User: A site on Sel1, from Stappiaceae, mixes exposed nonpolar side chains with many acidic ones. How can a 65-residue minibinder cover the greasy parts without leaving the charges unpaired?

Target: MARYEVHSEELAGFGESQMSADILFQMGLDSACGRNGFTDLVTAHKWFNIAALKGNKAAVQYRKEISDEMTREEIAEAQRSAREWLSMH

Starting binder: QRRSGKMSLRRIRMLIRMYREQINKYRKLLKSGNGNPEKIREMLETFEDTLEWLEEEAEEKEKKQ

In silico complex, binder last:
Amino acid sequence: MARYEVHSEELAGFGESQMSADILFQMGLDSACGRNGFTDLVTAHKWFNIAALKGNKAAVQYRKEISDEMTREEIAEAQRSAREWLSMH
Amino acid sequence: QRRSGKMSLRRIRMLIRMYREQINKYRKLLKSGNGNPEKIREMLETFEDTLEWLEEEAEEKEKKQ
Repeated sequence: MARYEVHSEELAGFGESQMSADILFQMGLDSACGRNGFTDLVTAHKWFNIAALKGNKAAVQYRKEISDEMTREEIAEAQRSAREWLSMH
Repeated sequence: QRRSGKMSLRRIRMLIRMYREQINKYRKLLKSGNGNPEKIREMLETFEDTLEWLEEEAEEKEKKQ
């Protein structure tokens, strides 16, 4: 089992954090899709960055693919925003 | 006829590919018995609903060709 159900107490943060990578990935897809009428690739890139670091492998590739539709300035902002988010969490 | 704030056909096709890939991946995960099946089914339902919407959007744009 991949979750170490008899975990050491060192992993006693919020109990749902193990699912956070896939949730963040879904948030990235939602932002890129813009079904509510507002596509936001900067936010999608940010969430894909964070999801990739937390172990979602699809986020790595999808971040590269949406980057082809982004300006350099947009990518830099997404990366900066992801770093700030990670430093606070 | 021009719709403001709408995605290009190119982006719609990219997203369709991404959603289909994820749906296939999670269907296989569900068959393998790994993970929480209820959460996987919830994710699949959301992805499948969005894929259907994207496919409709692509068809609408392709009708103009």

Reply: Substitutions probe that balance. All structures and binding effects here come from computation rather than measurement. Each mutant is built on and compared with the template, the best design so far.

User: What do E21D and K39I do together?

Reply: Glu21, in the binder's first helix, hydrogen-bonds to target Tyr62; Lys39, in its second, has no lasting partner. The pair is predicted to diminish binding. Asp21 keeps the bond and Ile39 meets target Glu10, so the contacts leave the loss unexplained.

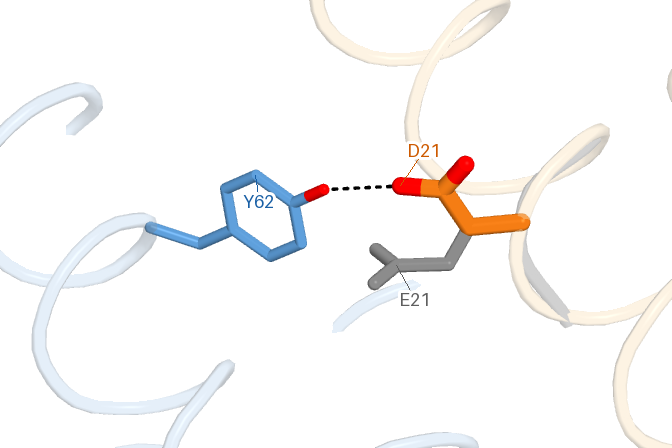
E21D beside target Tyr62, with the old binder overlaid on the new pose, the old side chain gray, the new orange and the target blue. These views use one predicted model apiece and draw its polar contacts as dashes; the text counts only contacts that most of the models share.

User: And Q22V?

Reply: First-helix Gln22 lies against target Phe25 and Tyr62, hydrogen-bonding to the latter. This mutant is predicted to bind more weakly. Valine touches target Phe25 and Leu29, with a backbone hydrogen bond to Tyr62. A longer, polar side chain may suit this spot better.

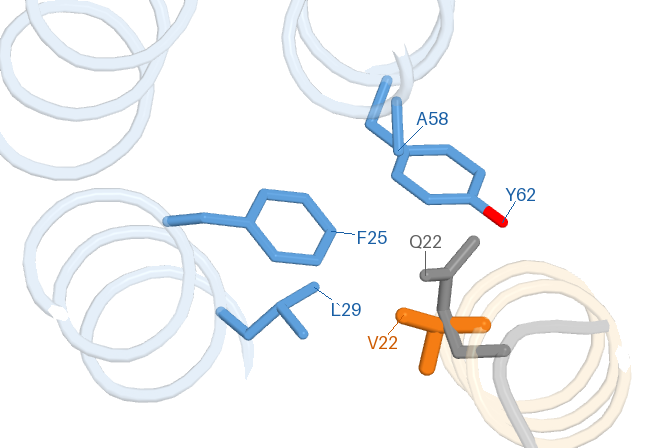
Q22V among target Phe25, Leu29 and Tyr62.

User: What about I40T?

Reply: Ile40, in the binder's second helix, makes no stable target contact. The substitution is predicted to boost binding and enters the template. Threonine makes none either, so the contacts offer no explanation.

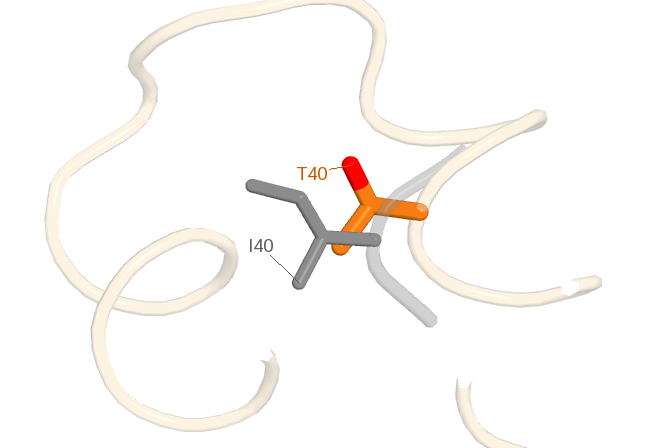
I40T, with no target residue nearby.

User: How does M18R fare?

Reply: First-helix Met18 nestles among target Leu29, Tyr62 and Glu65, its backbone hydrogen-bonded to Tyr62. Arginine is strongly disfavored by the calculation. No reliable pose emerges, perhaps because a bulky, charged group fits poorly against leucine and tyrosine.

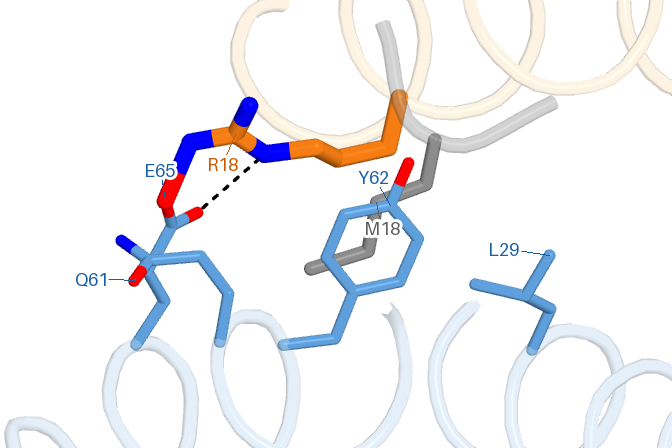
M18R with target Leu29, Gln61, Tyr62 and Glu65.

User: And K63A?

Reply: Lys63, near the binder's C-terminus, has no steady partner. Predicted binding is essentially unchanged. Alanine also stays clear of the target, and contacts lost elsewhere with target Asp22 and Gln26 seem to cost little.

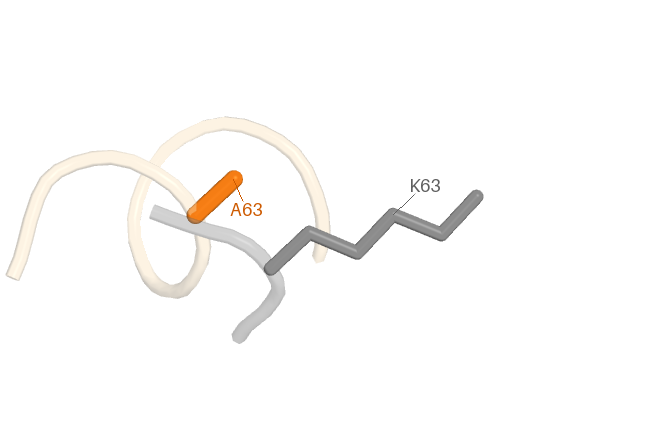
K63A, with no target residue in range.

User: What happens with R11K plus Y19L?

Reply: In the first helix, Arg11 touches target Leu41 and salt-bridges to Glu69, while binder Tyr19 rests on target Leu29. The mutant is predicted to bind much more weakly. The pose shifts, Lys11 pairs with target Glu65, and binder Arg17 loses that partner. Leu19 only grazes target Leu29, which binder Met18 also leaves. Uncovering that leucine may be costly, but neither substitution is isolated.

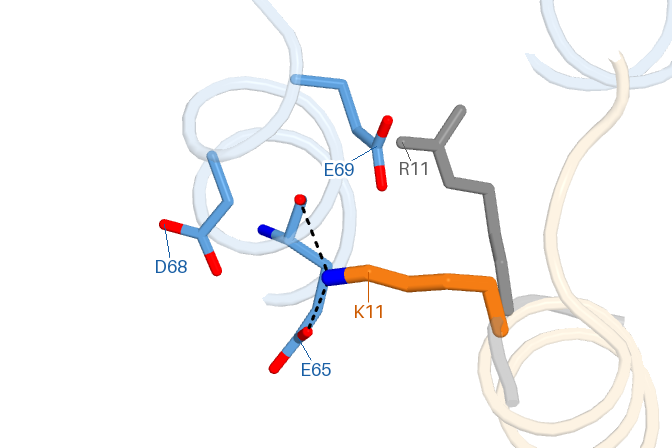
R11K near target Glu65, Asp68 and Glu69, with the old binder overlaid on the new pose.

User: And K39Y?

Reply: In this template, binder Lys39 just brushes target Met19. The calculation is indifferent to the change. Tyrosine settles against that methionine, apparently too peripheral a contact to matter.

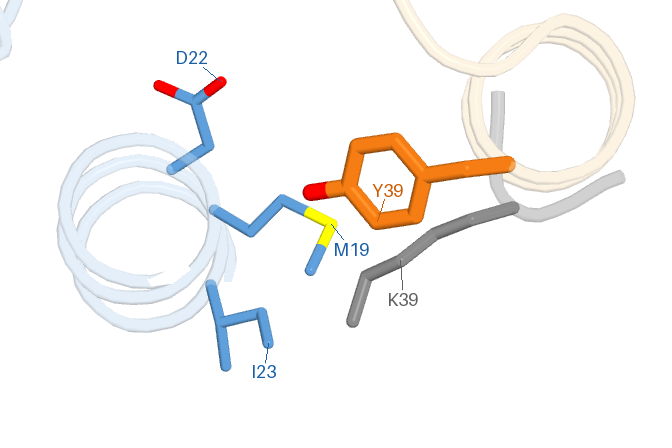
K39Y near target Met19, Asp22 and Ile23.

User: What does Q22R do?

Reply: Binder Gln22 touches target Phe25 and hydrogen-bonds to Tyr62. Predicted binding holds level. In a shifted pose, arginine keeps target Phe25, salt-bridges to Asp22 and hydrogen-bonds to Q26's side of the site through Gln26 itself. Contacts lost by binder Met18 and Met43 may offset those gains.

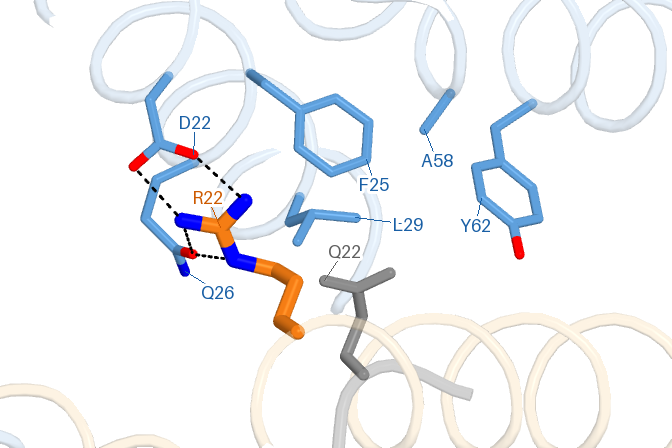
Q22R among target Asp22, Phe25, Gln26 and Tyr62.

User: How about R10N with M18L?

Reply: First-helix Arg10 has no fixed partner, while Met18 contacts target Leu29, Tyr62 and Glu65. Together they are predicted to diminish binding sharply when replaced this way. Asn10 finds no partner, and Leu18 keeps all but Glu65. Branched leucine may fit awkwardly, or removing a positive charge near an acidic surface may hurt.

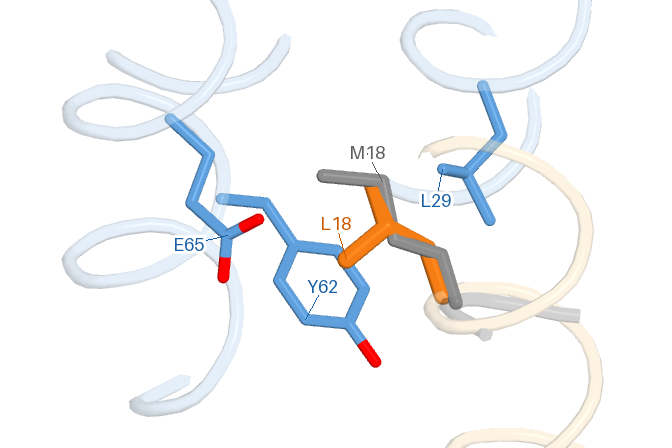
M18L with target Leu29, Tyr62 and Glu65.

User: And M18A?

Reply: This replaces the same methionine, lying against target Leu29, Tyr62 and Glu65. The mutant is predicted to bind more tightly and becomes the template. Alanine retains Leu29 and Tyr62 as the pose shifts. Binder Arg10 now pairs with target Asp68, binder Arg11 hydrogen-bonds to the backbone of target Ala32, and binder Met14 reaches target Tyr62. A small side chain probably lets the helix settle in a way the larger ones prevent.

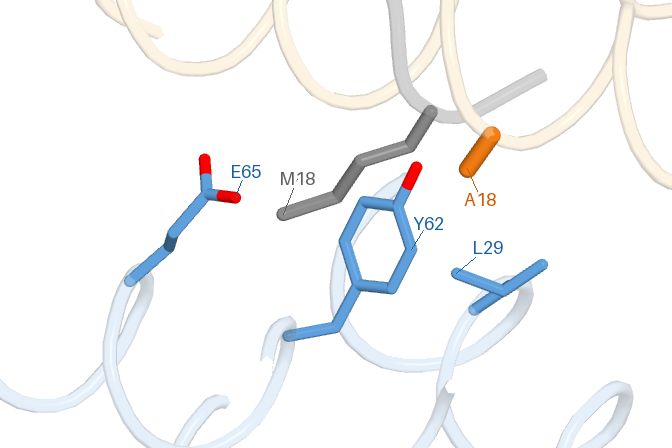
M18A with target Leu29, Tyr62 and Glu65.

User: What about R11L?

Reply: Binder Arg11 now hydrogen-bonds to target Ala32 and Thr39, touches Leu41 and pairs with Glu69. The mutant is predicted to bind about as well. Leucine keeps only Leu41, but binder Arg10 takes over the Glu69 salt bridge, which may compensate.

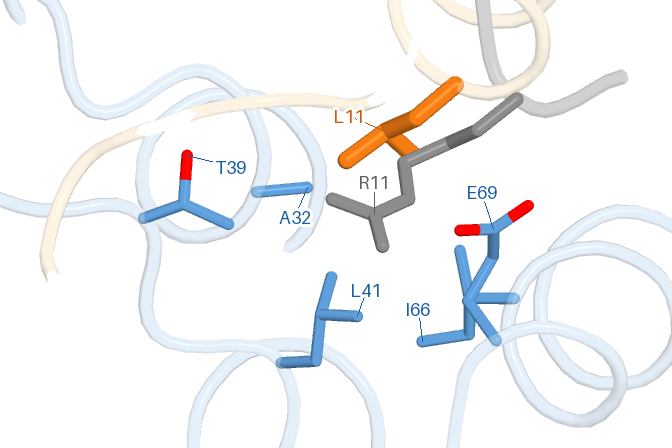
R11L among target Ala32, Thr39, Leu41 and Glu69.

User: And S4E with Y19F?

Reply: Ser4, in the binder's opening loop, skims target Gly37, Phe38 and Thr39; binder Tyr19 covers target Leu29 and hydrogen-bonds to Asp30. The calculation shows no real preference. Glu4 leans on target Phe38 and Phe19 still covers Leu29, suggesting that the tyrosine hydroxyl is dispensable.

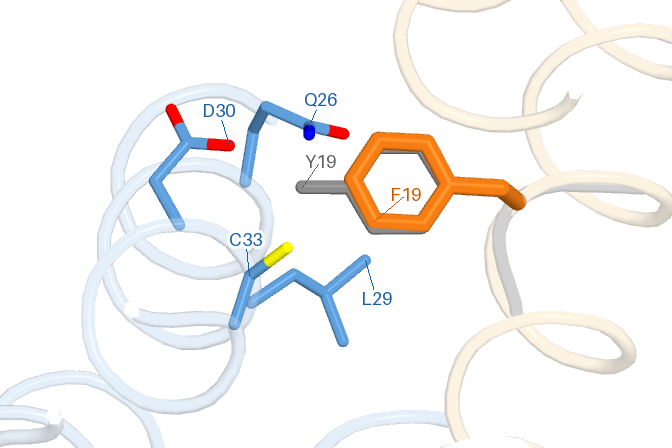
Y19F beside target Gln26, Leu29, Asp30 and Cys33.

User: What does Q1Y do?

Reply: Gln1, at the binder's tip, holds no steady contact. Predicted binding stays much the same. Tyrosine reaches target Phe38, while binder Ala18 loses its backbone bond to target Tyr62, possibly an even trade.

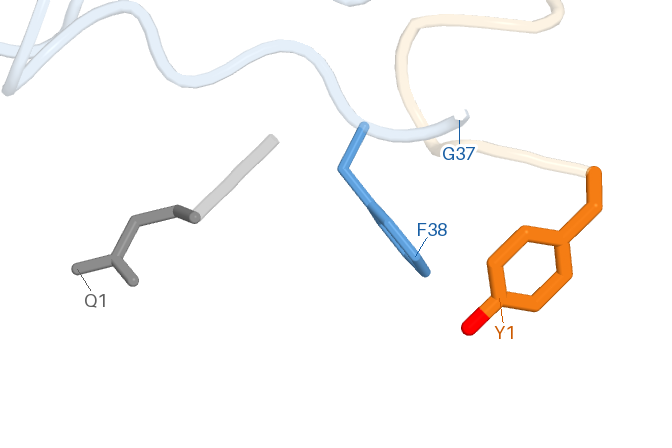
Q1Y near target Gly37 and Phe38, with the old binder overlaid on the new pose.

User: And R11V?

Reply: Binder Arg11 engages target Ala32, Thr39, Leu41 and Glu69. The substitution is neutral in the calculation. Valine touches Glu69, and binder Arg10 again supplies the salt bridge, so either arginine can apparently serve that acid.

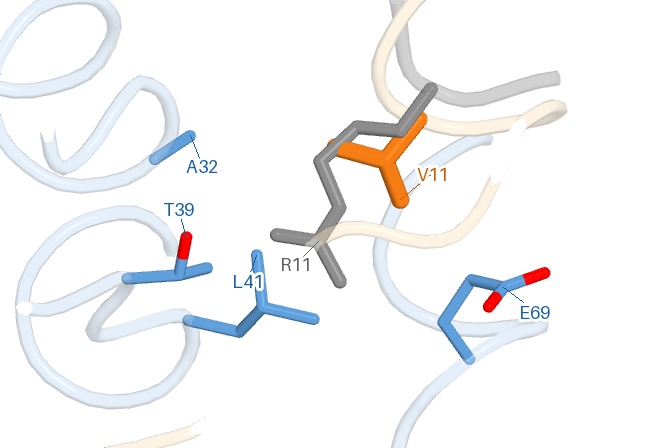
R11V among target Ala32, Thr39, Leu41 and Glu69.

User: How about K6P with M43K?

Reply: Neither the binder's loop Lys6 nor its second-helix Met43 has a lasting target contact here. The pair is favored by the calculation and joins the template. Lys43 hydrogen-bonds to target Gln26. Pro6 has no partner, but the binder's first three residues gain contacts with target Val42, Phe38 and Thr39. Proline may stiffen the loop, and lysine may suit the acidic surroundings; their contributions cannot be separated.

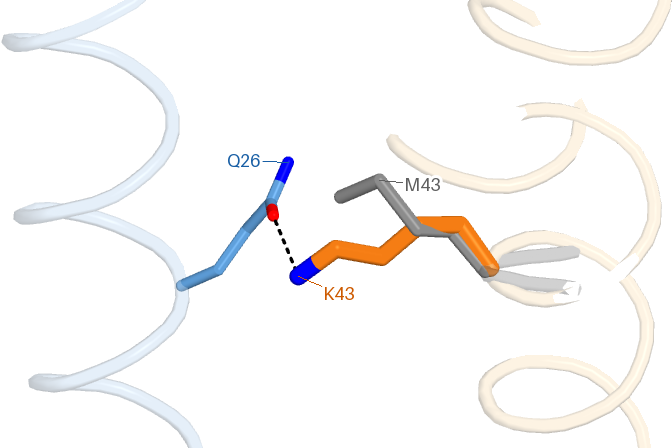
M43K beside target Gln26.

User: And R3M?

Reply: Binder Arg3 pairs backbone to backbone with target Thr39, touches Leu41, hydrogen-bonds to the Glu69 backbone and salt-bridges to Glu74. Predicted binding hardly moves, so the template stays. Methionine holds nothing and neighboring loop contacts disappear, while binder Leu54 gains target Cys33. The loop's contacts may therefore contribute little.

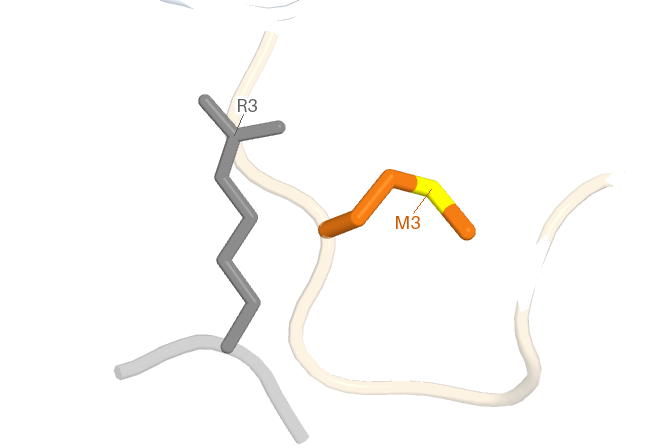
R3M, with the old binder overlaid on the new pose and no target residue nearby.

User: Which design is best overall?

Reply: The one carrying I40T, M18A, K6P and M43K, predicted to bind far more tightly than the start: QRRSGPMSLRRIRMLIRAYREQINKYRKLLKSGNGNPEKTREKLETFEDTLEWLEEEAEEKEKKQ

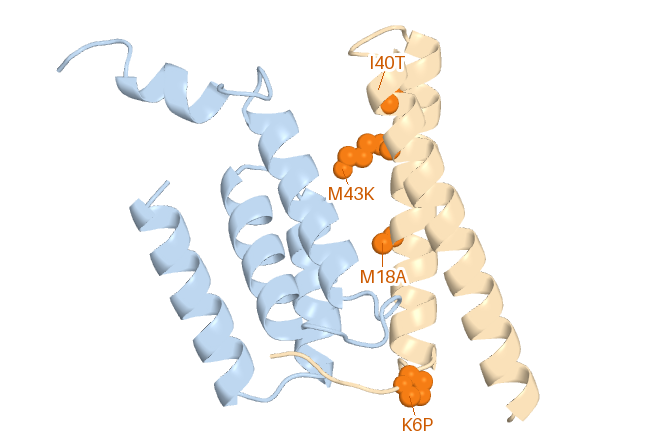
The final complex, with the target pale blue, the binder pale orange and the substituted side chains as orange spheres.

User: What does this target want from a binder?

Reply: The predictions favor a nonpolar helix face, with binder Met14, Leu15, Ala18 and Tyr19 covering target Leu29, Ala32, Cys33, Tyr62 and Ile66, and second-helix Trp53 also resting on Cys33. Binder position 18 does best small, 19 accepts tyrosine or phenylalanine, and 22 prefers a long polar side chain to valine.

Around that face, the favored design pairs binder Arg10, Arg11, Arg17 and Lys25 with target Asp68, Glu69, Glu65 and Asp22, though position 11 tolerates leucine or valine with Arg10 present. Binder Thr40 is favored for unclear reasons, as are Pro6 and Lys43 together. The predictions argue against arginine at 18 and against the pairs R10N with M18L, R11K with Y19L, and E21D with K39I, while extra aromatic contacts at the edges bring no computed gain.